# Side-chain swaps in a minibinder against a Methylophaga host attachment protein

The binder covers a surface of the Methylophaga host attachment protein where a strand rich in acidic residues lies beside helices carrying both positive and negative charges. A few small nonpolar side chains sit among them. The binder, 64 residues long, meets this surface with two helices.

Target sequence: MKKKWIVVAESSRARIFSVESRTSPLKEIDDMVNTASRAHNQDLVSDEPGRGFDSYGAGGRHAMESRTEPKKHEMQMFAHDLSERLESARRTGDVNDLVLISPPSFLGALKQQMGEVTQKYISQTINKNFINKSEQEIRQYLFH

Starting binder: NEEIRERLDSALIFVEEGKKDVYRAIYQIVENGGDPEVEKRLKERLEVLRAQAMFLLRALDALQ

Predicted complex (target, then binder):
């Protein structure tokens, strides 16, 4: 029987759901955060006046332009952590079918970290950022 | 709210690092053909850590 997981991920967070049945809600089995990214935000606690921004530390306004390299490293580290999580689940027999939903840049980083055997379990990829969508919205998109 | 958020963020980081350590230990046991009972106990610990991480993340979301 297929043990299908839906992995919704972007550079700062990943949400992993198991498909229990075609008619049941998805079961959220993990919610991972980029710890380097959150530690970075703690270091940048001091607020600077923004041009209508609520929090530049969370959104990454002009700081993104000047810090592309550190954020790229943080993204690559998180991609590695997520790939290890998925590889561990594959090796333990918890999953044998992966659907990946991620923006193209993070999806590329994730696939670079994944071994060839684990990549063969990817049955579908969707190049979108669904991190803030509800379980039902994700399910509706995938299964109509 | 900022001080509370920072303390919750620190707790979340701690728990997330613990989750990584536990699933790496599980992976090593499976790879080396270790005791299935130890694997089972580590998986139970991982689930406790996942629940803690989810509670912390929900609390952070509620603080906005």
């Amino acid at each position: 029987m297929k043990k299908k997981w839906i992995v919704v991920a972007e550079s700062s967070r990943a949400r992993i759901f198991s498909v229990e049945s075609r008619t049941s809600p998805l079961k959220e089995i993990d919610d991972m955060v980029n710890t380097a990214s959150r530690a970075h935000n703690q270091d940048l606690v001091s607020d600077e006046p923004g041009r209508g921004f609520d929090s530049y530390g969370a959104g990454g306004r002009h700081a993104m332009e000047s810090r592309t390299e550190p954020k790229k490293h943080e993204m690559q580290m998180f991609a590695h952590d997520l790939s290890e999580r998925l590889e561990s689940a594959r090796r333990t027999g918890d999953v044998n079918d992966l659907v990946l939903i991620s923006p193209p840049s993070f999806l590329g980083a994730l696939k670079q970290q994944m071994g060839e055997v684990t990549q063969k379990y990817i049955s579908q990829t969707i190049n979108k950022n669904f991190i803030n969508k509800s379980e039902q919205e994700i399910r509706q998109y995938l299964f109509h | 709210n900022e001080e509370i958020r920072e303390r919750l963020d620190s707790a979340l980081i701690f728990v997330e690092e613990g989750k990584k350590d536990v699933y790496r230990a599980i992976y090593q046991i499976v790879e080396n053909g270790g005791d299935p009972e130890v694997e089972k106990r580590l998986k139970e610990r991982l689930e406790v850590l996942r629940a803690q991480a989810m509670f912390l993340l929900r609390a952070l979301d509620a603080l906005q």

All structures and binding effects described here are computed predictions, not experimental measurements. Each mutant is made from the current lead, the best design so far, and compared with it. Swaps are always in the binder.

## I to Y at position 13

Does this swap favour binding or disfavour it?

Result: Neither, the prediction suggests, and the starting design remains the current lead. On the binder's first helix, I13 rests against target R38, A39 and Q42, whereas tyrosine lies against target T35. Binder E17 loses its hydrogen bond to that threonine, and binder L60 replaces L12 against target R38. The rearranged contacts may roughly balance.

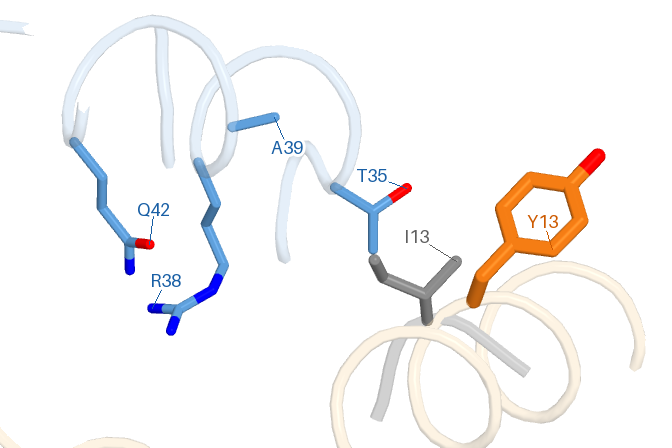
I to Y at position 13 near target T35, R38, A39 and Q42, with the old side chain gray, the new one orange and target residues blue. Each close-up shows one of several predicted models, with close polar atoms joined by dashes; only those that persist from model to model count as bonds in the text.

## Y to R at position 23, R to P at 24, Y to I at 27, L to R at 57

What do you predict for complex formation with these swaps?

Result: It is predicted to be disfavoured, and the mutant is dropped. In the current lead, Y23, R24 and Y27 line the target helix from D81 to R91, while binder L57 covers target D31 and V33. The mutant cannot be placed reliably. Proline removes two salt bridges and may distort the first helix, but its share of the loss is unknown.

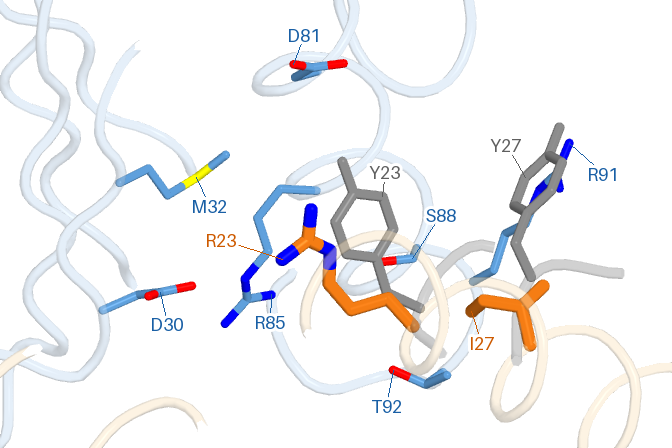
Y to R at position 23 and Y to I at 27, with target D81, R85, S88 and R91.

## E to D at position 6, D to K at 9, I to G at 26, L to I at 57

My colleague thinks this mutant binds more poorly than the current lead. Is that true?

Result: Yes, predicted binding is weaker, so the swaps are discarded. Binder E6 originally touches target V45, and binder D9 forms a salt bridge with target R38. No dependable pose emerges for the mutant. Lysine could repel that arginine, and glycine could loosen the helix even though I26 has no stable target contact.

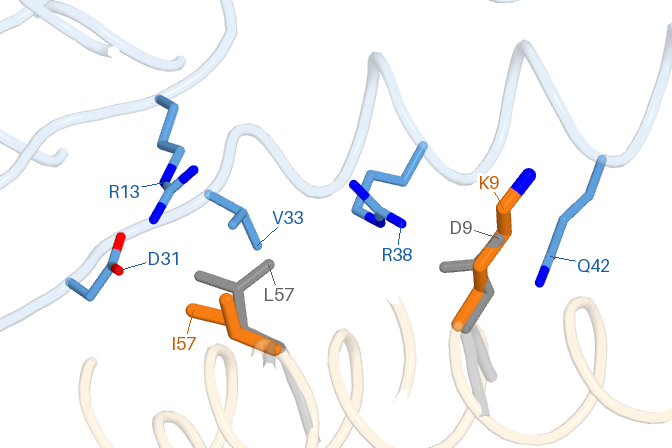
L to I at position 57 and D to K at 9, overlaid on the earlier pose near target V33, R38 and Q42.

## L to I at position 57

Does this swap alone strengthen the binder's hold?

Result: No, modelled binding stays roughly where it was, and leucine is retained. From the second helix, isoleucine still reaches target V33 but no longer target D31. Keeping a nonpolar partner for the valine may be enough.

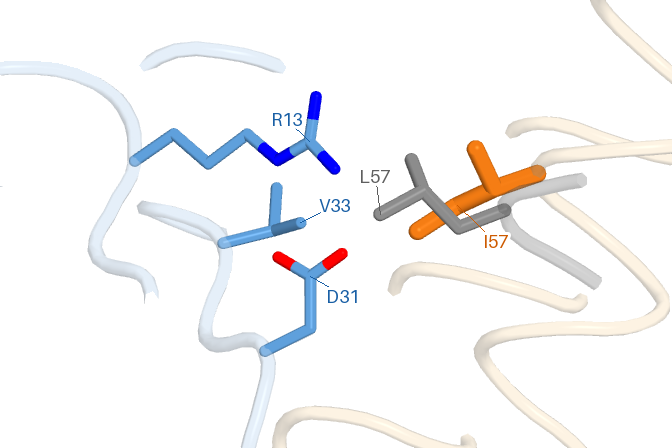
L to I at position 57 beside target R13, D31 and V33.

## S to L at position 10, K to Y at 20, I to N at 26, R to K at 50

Is this mutant likely to gain or lose affinity?

Result: It is expected to lose affinity and is set aside. In the current lead, S10 hydrogen-bonds to target Q42, while binder K20 and R50 pair with target D81 and D30, respectively. The mutant's contacts are uncertain. Leucine cannot make the serine's hydrogen bond and tyrosine lacks the lysine's charge, so several causes are plausible.

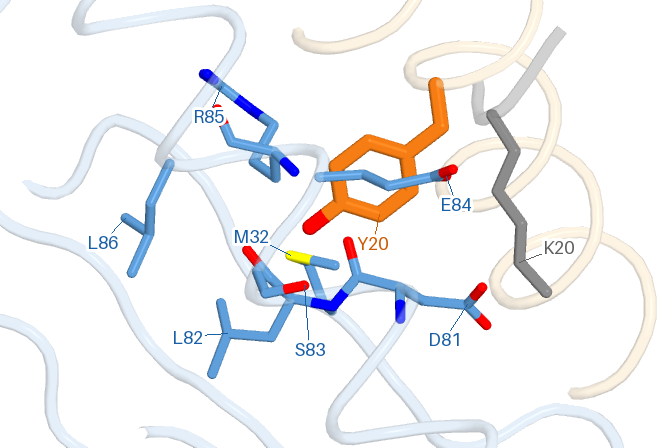
K to Y at position 20, overlaid on the earlier pose near target M32, D81, E84 and R85.

## Y to A at position 27, K to E at 43, L to R at 57, L to I at 60

What do these swaps do to affinity?

Result: They lower predicted affinity, and none is kept. Binder Y27 originally lies against target S88 and R91, binder K43 pairs with target D94, and binder L60 grazes target R38. With no trustworthy placement for the mutant, possible causes include glutamate repelling target D94 and arginine bringing charge to nonpolar target V33.

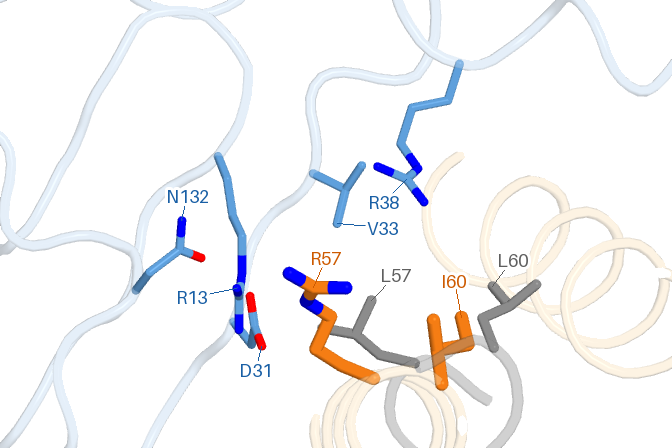
L to R at position 57 and L to I at 60, with target R13, D31, V33 and R38.

## K to Y at position 20, E to M at 31, K to G at 43, L to M at 57

Does this combination favour binding or disfavour it?

Result: It disfavours binding in the prediction, so the current lead stands. The two binder lysines form salt bridges with target D81 and D94, while binder E31 only brushes target R91. Neither tyrosine nor glycine can replace a salt bridge, which may explain the loss, although the mutant's pose is unresolved.

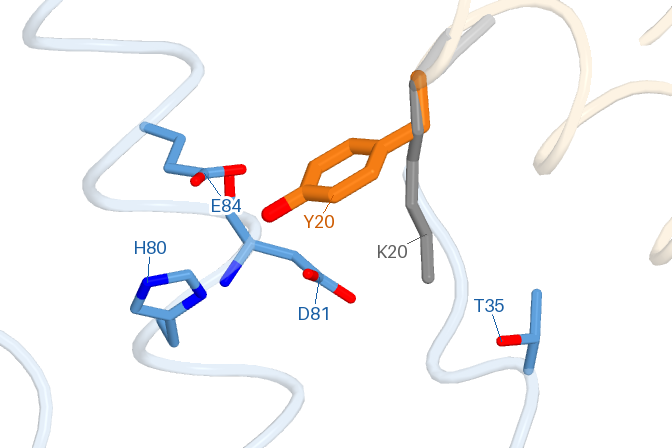
K to Y at position 20, overlaid on the earlier pose near target T35, H80, D81 and E84.

## K to Y at position 20

How do you expect this single swap to affect complex formation?

Result: Complex formation is predicted to be disfavoured, and lysine stays. Binder K20 links two target helices through a hydrogen bond to T35 and a salt bridge with D81. With tyrosine alone, the binder has no reliable pose, suggesting that this spot suits a flexible positive side chain better than a neutral ring.

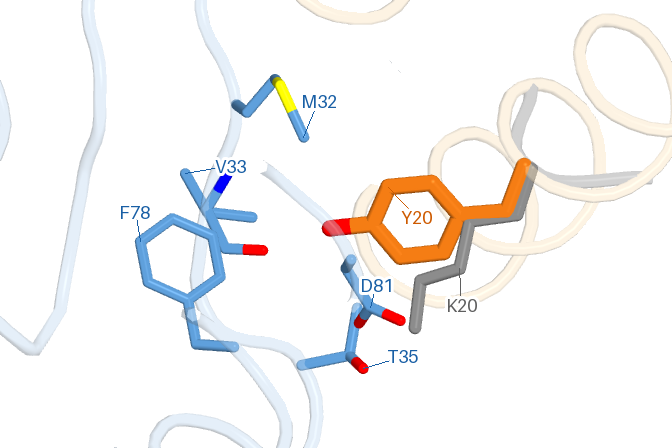
K to Y at position 20, overlaid on the earlier pose near target M32, T35, F78 and D81.

## Y to E at position 23, E to W at 31

Is my colleague justified in thinking that this mutant binds more poorly?

Result: No, computed binding is comparable, though the current lead is unchanged. Binder Y23 contacts target E84, R85 and the backbone of D81; glutamate instead sits near the like charge of target D30. Binder W31 finds no steady partner, and binder R24 loses its bridge to target E84. New contacts, binder E16 with target M32 and binder M54 with target E28, may compensate.

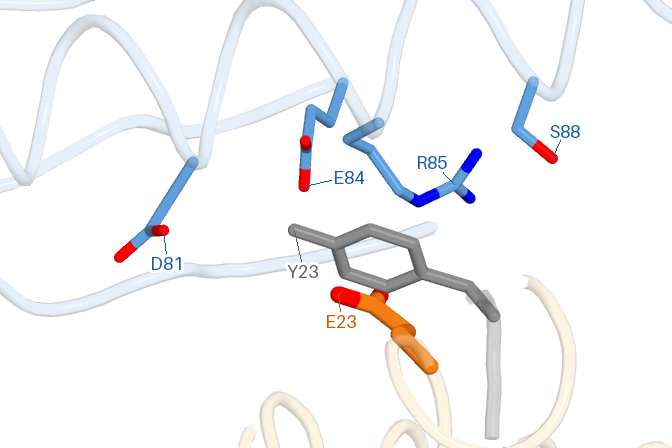
Y to E at position 23 beside target D81, E84, R85 and S88.

## V to W at position 30

Does this swap tighten the binder's grip on the target?

Result: No, predicted binding is about the same, and valine remains. Late in the first helix, V30 touches target T92. Tryptophan reaches target R91 as well, but covering more of this edge brings no evident benefit.

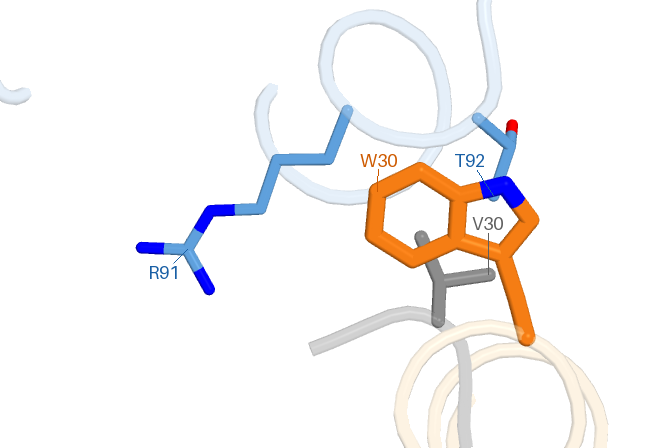
V to W at position 30 beside target R91 and T92.

## L to P at position 12, I to R at 13, E to Y at 16, K to Q at 19

Would you expect this mutant to gain or lose affinity?

Result: A loss is predicted, and the swaps are not carried forward. Binder L12, I13 and E16 cover the target patch around V33, T35 and R38, while binder K19 pairs with target D30. Where the mutant sits is unclear. Proline may disrupt the helix, arginine may repel target R38, and glutamine lacks the charge for a salt bridge.

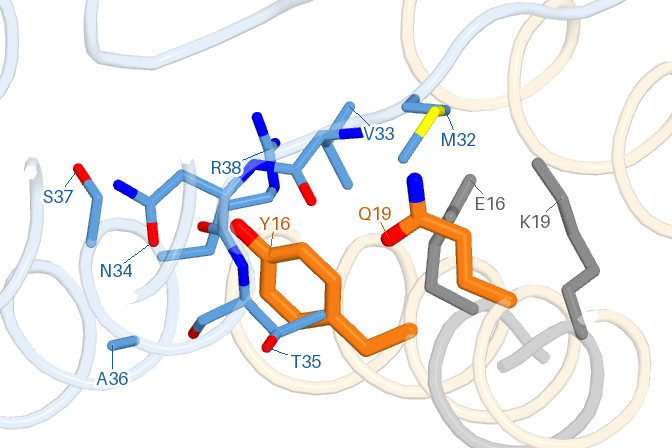
K to Q at position 19 and E to Y at 16, overlaid on the earlier pose near target M32, V33, T35 and R38.

## S to N at position 10, Y to V at 27

What does this pair do to the binder's affinity?

Result: It raises predicted affinity greatly, and the mutant becomes the current lead. Binder S10 hydrogen-bonds to target Q42, which asparagine only skims. Valine keeps the tyrosine's packing against target S88 and R91 without its hydrogen bond, and binder E16 loses touch with target V33. These contacts do not explain the gain, and neither swap can be credited alone.

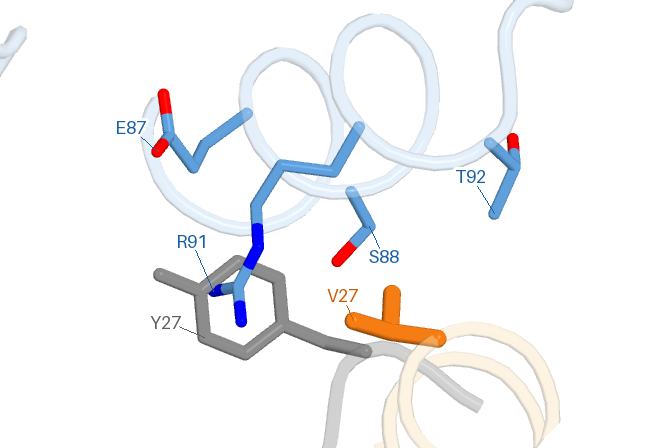
Y to V at position 27 beside target E87, S88, R91 and T92.

## D to E at position 9

Is binding favoured or disfavoured by this swap?

Result: Favoured, according to the prediction, and E9 joins the current lead. Glutamate preserves the salt bridge to target R38 and also lies against target Q42, probably thanks to its extra methylene group. Binder E16 regains target V33 and binder V27 reaches target T92, while binder R50 loses a hydrogen bond to the backbone of target I29.

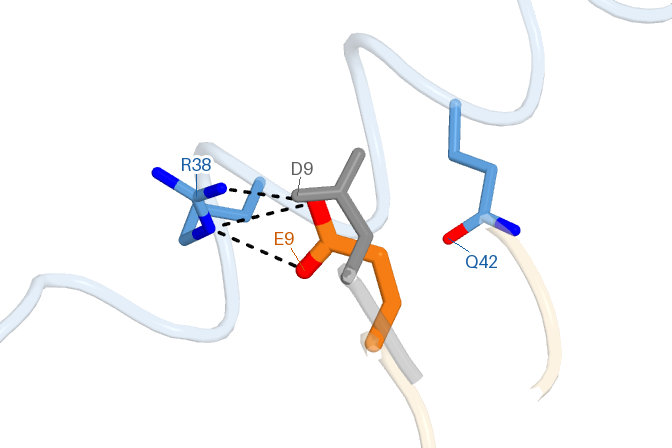
D to E at position 9 beside target R38 and Q42.

## I to K at position 13, L to F at 57

What is your prediction for complex formation with this pair?

Result: It is predicted to be disfavoured, so neither swap stays. Lysine touches target T35, as I13 does in the current lead. Phenylalanine keeps the leucine's present contacts with target R13 and V33 and adds R38. However, binder E9, L12 and E16 all lose packing contacts. The ring may crowd them, or the lysine's charge may be unwelcome near target R38.

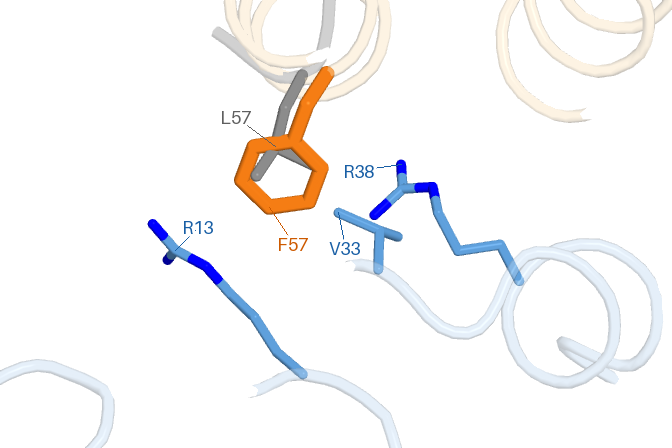
L to F at position 57 beside target R13, V33 and R38.

## R to Q at position 50

My colleague suspects weaker binding from this mutant. Do you agree?

Result: Yes, modelled binding is weaker, and the swap is rejected. In the current lead, R50 rests on target D30 and forms a salt bridge with target D31. Glutamine keeps only the packing. Binder M54 gains target E28, but binder K19 loses its hydrogen bond to the target backbone, and binder V27 and E31 lose target T92 and R91, respectively. These wider changes may matter as much as the charge.

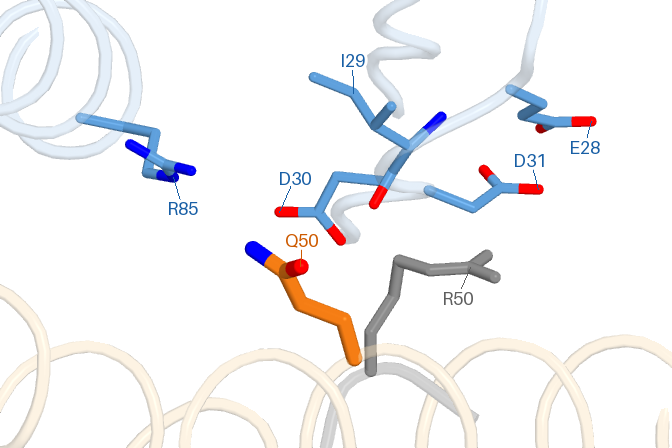
R to Q at position 50 beside target E28, D30, D31 and R85.

## I to V at position 13, E to K at 17, R to N at 24, M to F at 54

Do these swaps strengthen the binder's hold?

Result: No, predicted binding gets far weaker, and the current lead stands. Valine still touches target T35, and position 17 has no steady contact before or after. Asparagine loses the salt bridge from binder R24 to target E84, and phenylalanine hardly reaches target D31, where the methionine rests. Binder Y23 and V27 also lose some packing. Several losses may add up here.

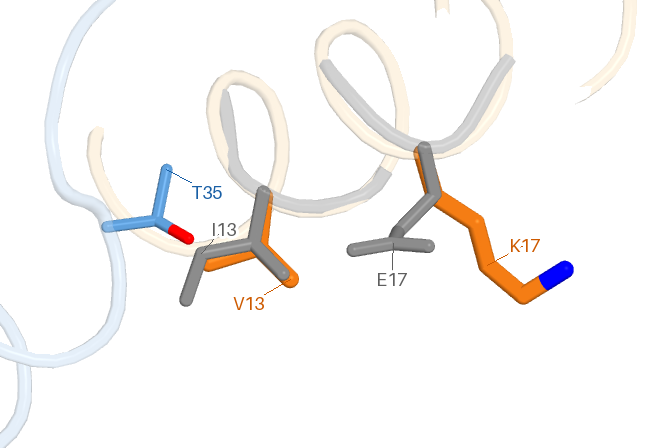
I to V at position 13 and E to K at 17, with target T35.

## F to A at position 14, E to S at 16, K to R at 43, R to T at 50

Is a gain or a loss of affinity more likely here?

Result: A gain is predicted, and all four swaps enter the current lead. Position 14 has no steady target contact either way, and serine only grazes target V33 and T35, where glutamate packs. Binder R43 preserves the bridge to target D94. Binder T50 still touches target D30 but gives up the bridge to D31, while binder M54 gains target E28. The contacts offer no clear explanation, but position 50 evidently need not be positive in this combination.

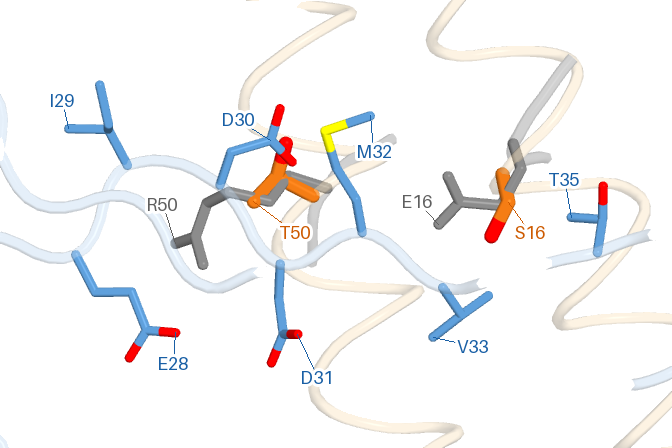
R to T at position 50 and E to S at 16, with target D30, D31, V33 and T35.

## K to Q at position 19

What happens to affinity with this swap?

Result: Computed affinity falls, so lysine is kept. Binder K19 holds the target strand through a salt bridge with D30 and a hydrogen bond to the backbone of D31. Glutamine scarcely reaches target D30, and binder E9, L12 and E17 each lose a contact. The lysine's charge and length probably help seat the first helix.

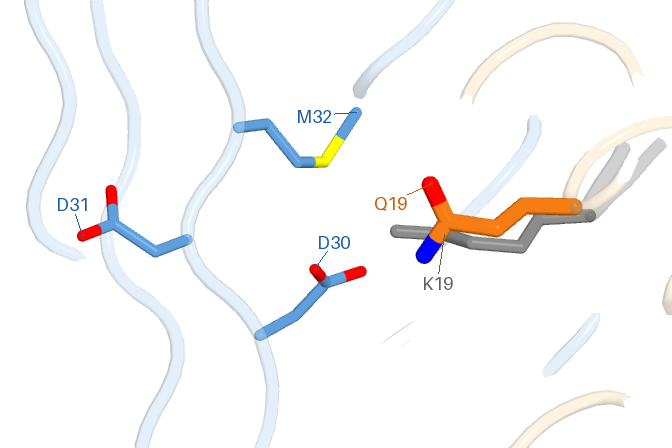
K to Q at position 19 beside target D30, D31 and M32.

## E to H at position 17

Does this swap work for binding or against it?

Result: Neither, it seems from the prediction, and glutamate stays. Binder E17 hydrogen-bonds to target T35 but lies near the like charge of target D81. Histidine simply rests against the threonine, so relief from repulsion may offset the lost bond.

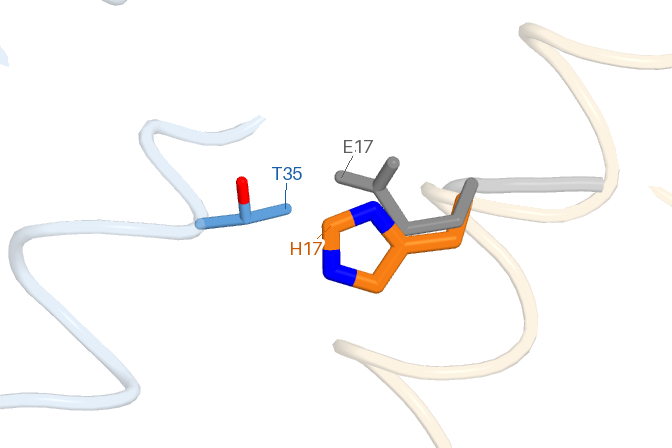
E to H at position 17 beside target T35.

## What does this target want from a binder?

The best design is predicted to bind far better than the start. It carries D to E at position 9, S to N at 10, F to A at 14, E to S at 16, Y to V at 27, K to R at 43 and R to T at 50.

Final binder: NEEIRERLENALIAVSEGKKDVYRAIVQIVENGGDPEVEKRLRERLEVLTAQAMFLLRALDALQ

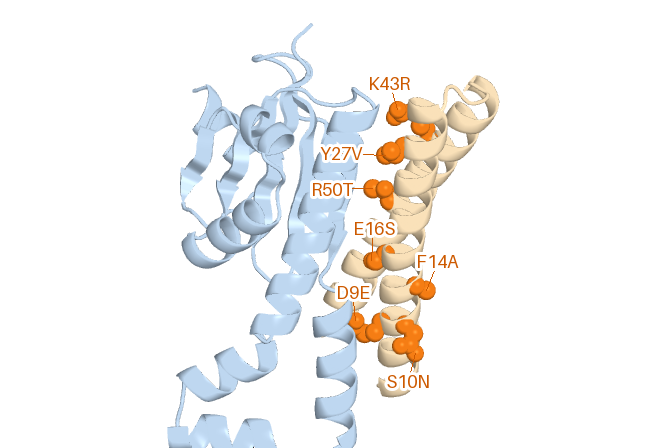
The final complex, with the target pale blue, the binder pale orange and side chains that differ from the start as orange spheres.

The predictions favour charges matched to the target. The clearest cases are binder K19 and K20, facing target D30 and D81, since replacing either alone weakens predicted binding. At position 9, glutamate is preferred to aspartate opposite target R38. Binder R24, E31 and R43 add bridges to target E84, R91 and D94, though their individual worth is untested.

Medium-sized nonpolar side chains supply much of the packing: binder L12, I13 and L57 around target V33, T35 and R38, binder M54 on the target strand, and binder V27 and V30 near target S88 and T92. The largest predicted gain comes with V27 and N10 together, while larger rings at 13 or 30 bring no clear benefit.

The predictions argue against tyrosine at 20 and glutamine at 19 or 50, although threonine at 50 is accepted alongside other swaps. More tentatively, because the evidence comes from combined swaps, they favour keeping proline and glycine out of the helices and avoiding charge reversals opposite target R38 and D94.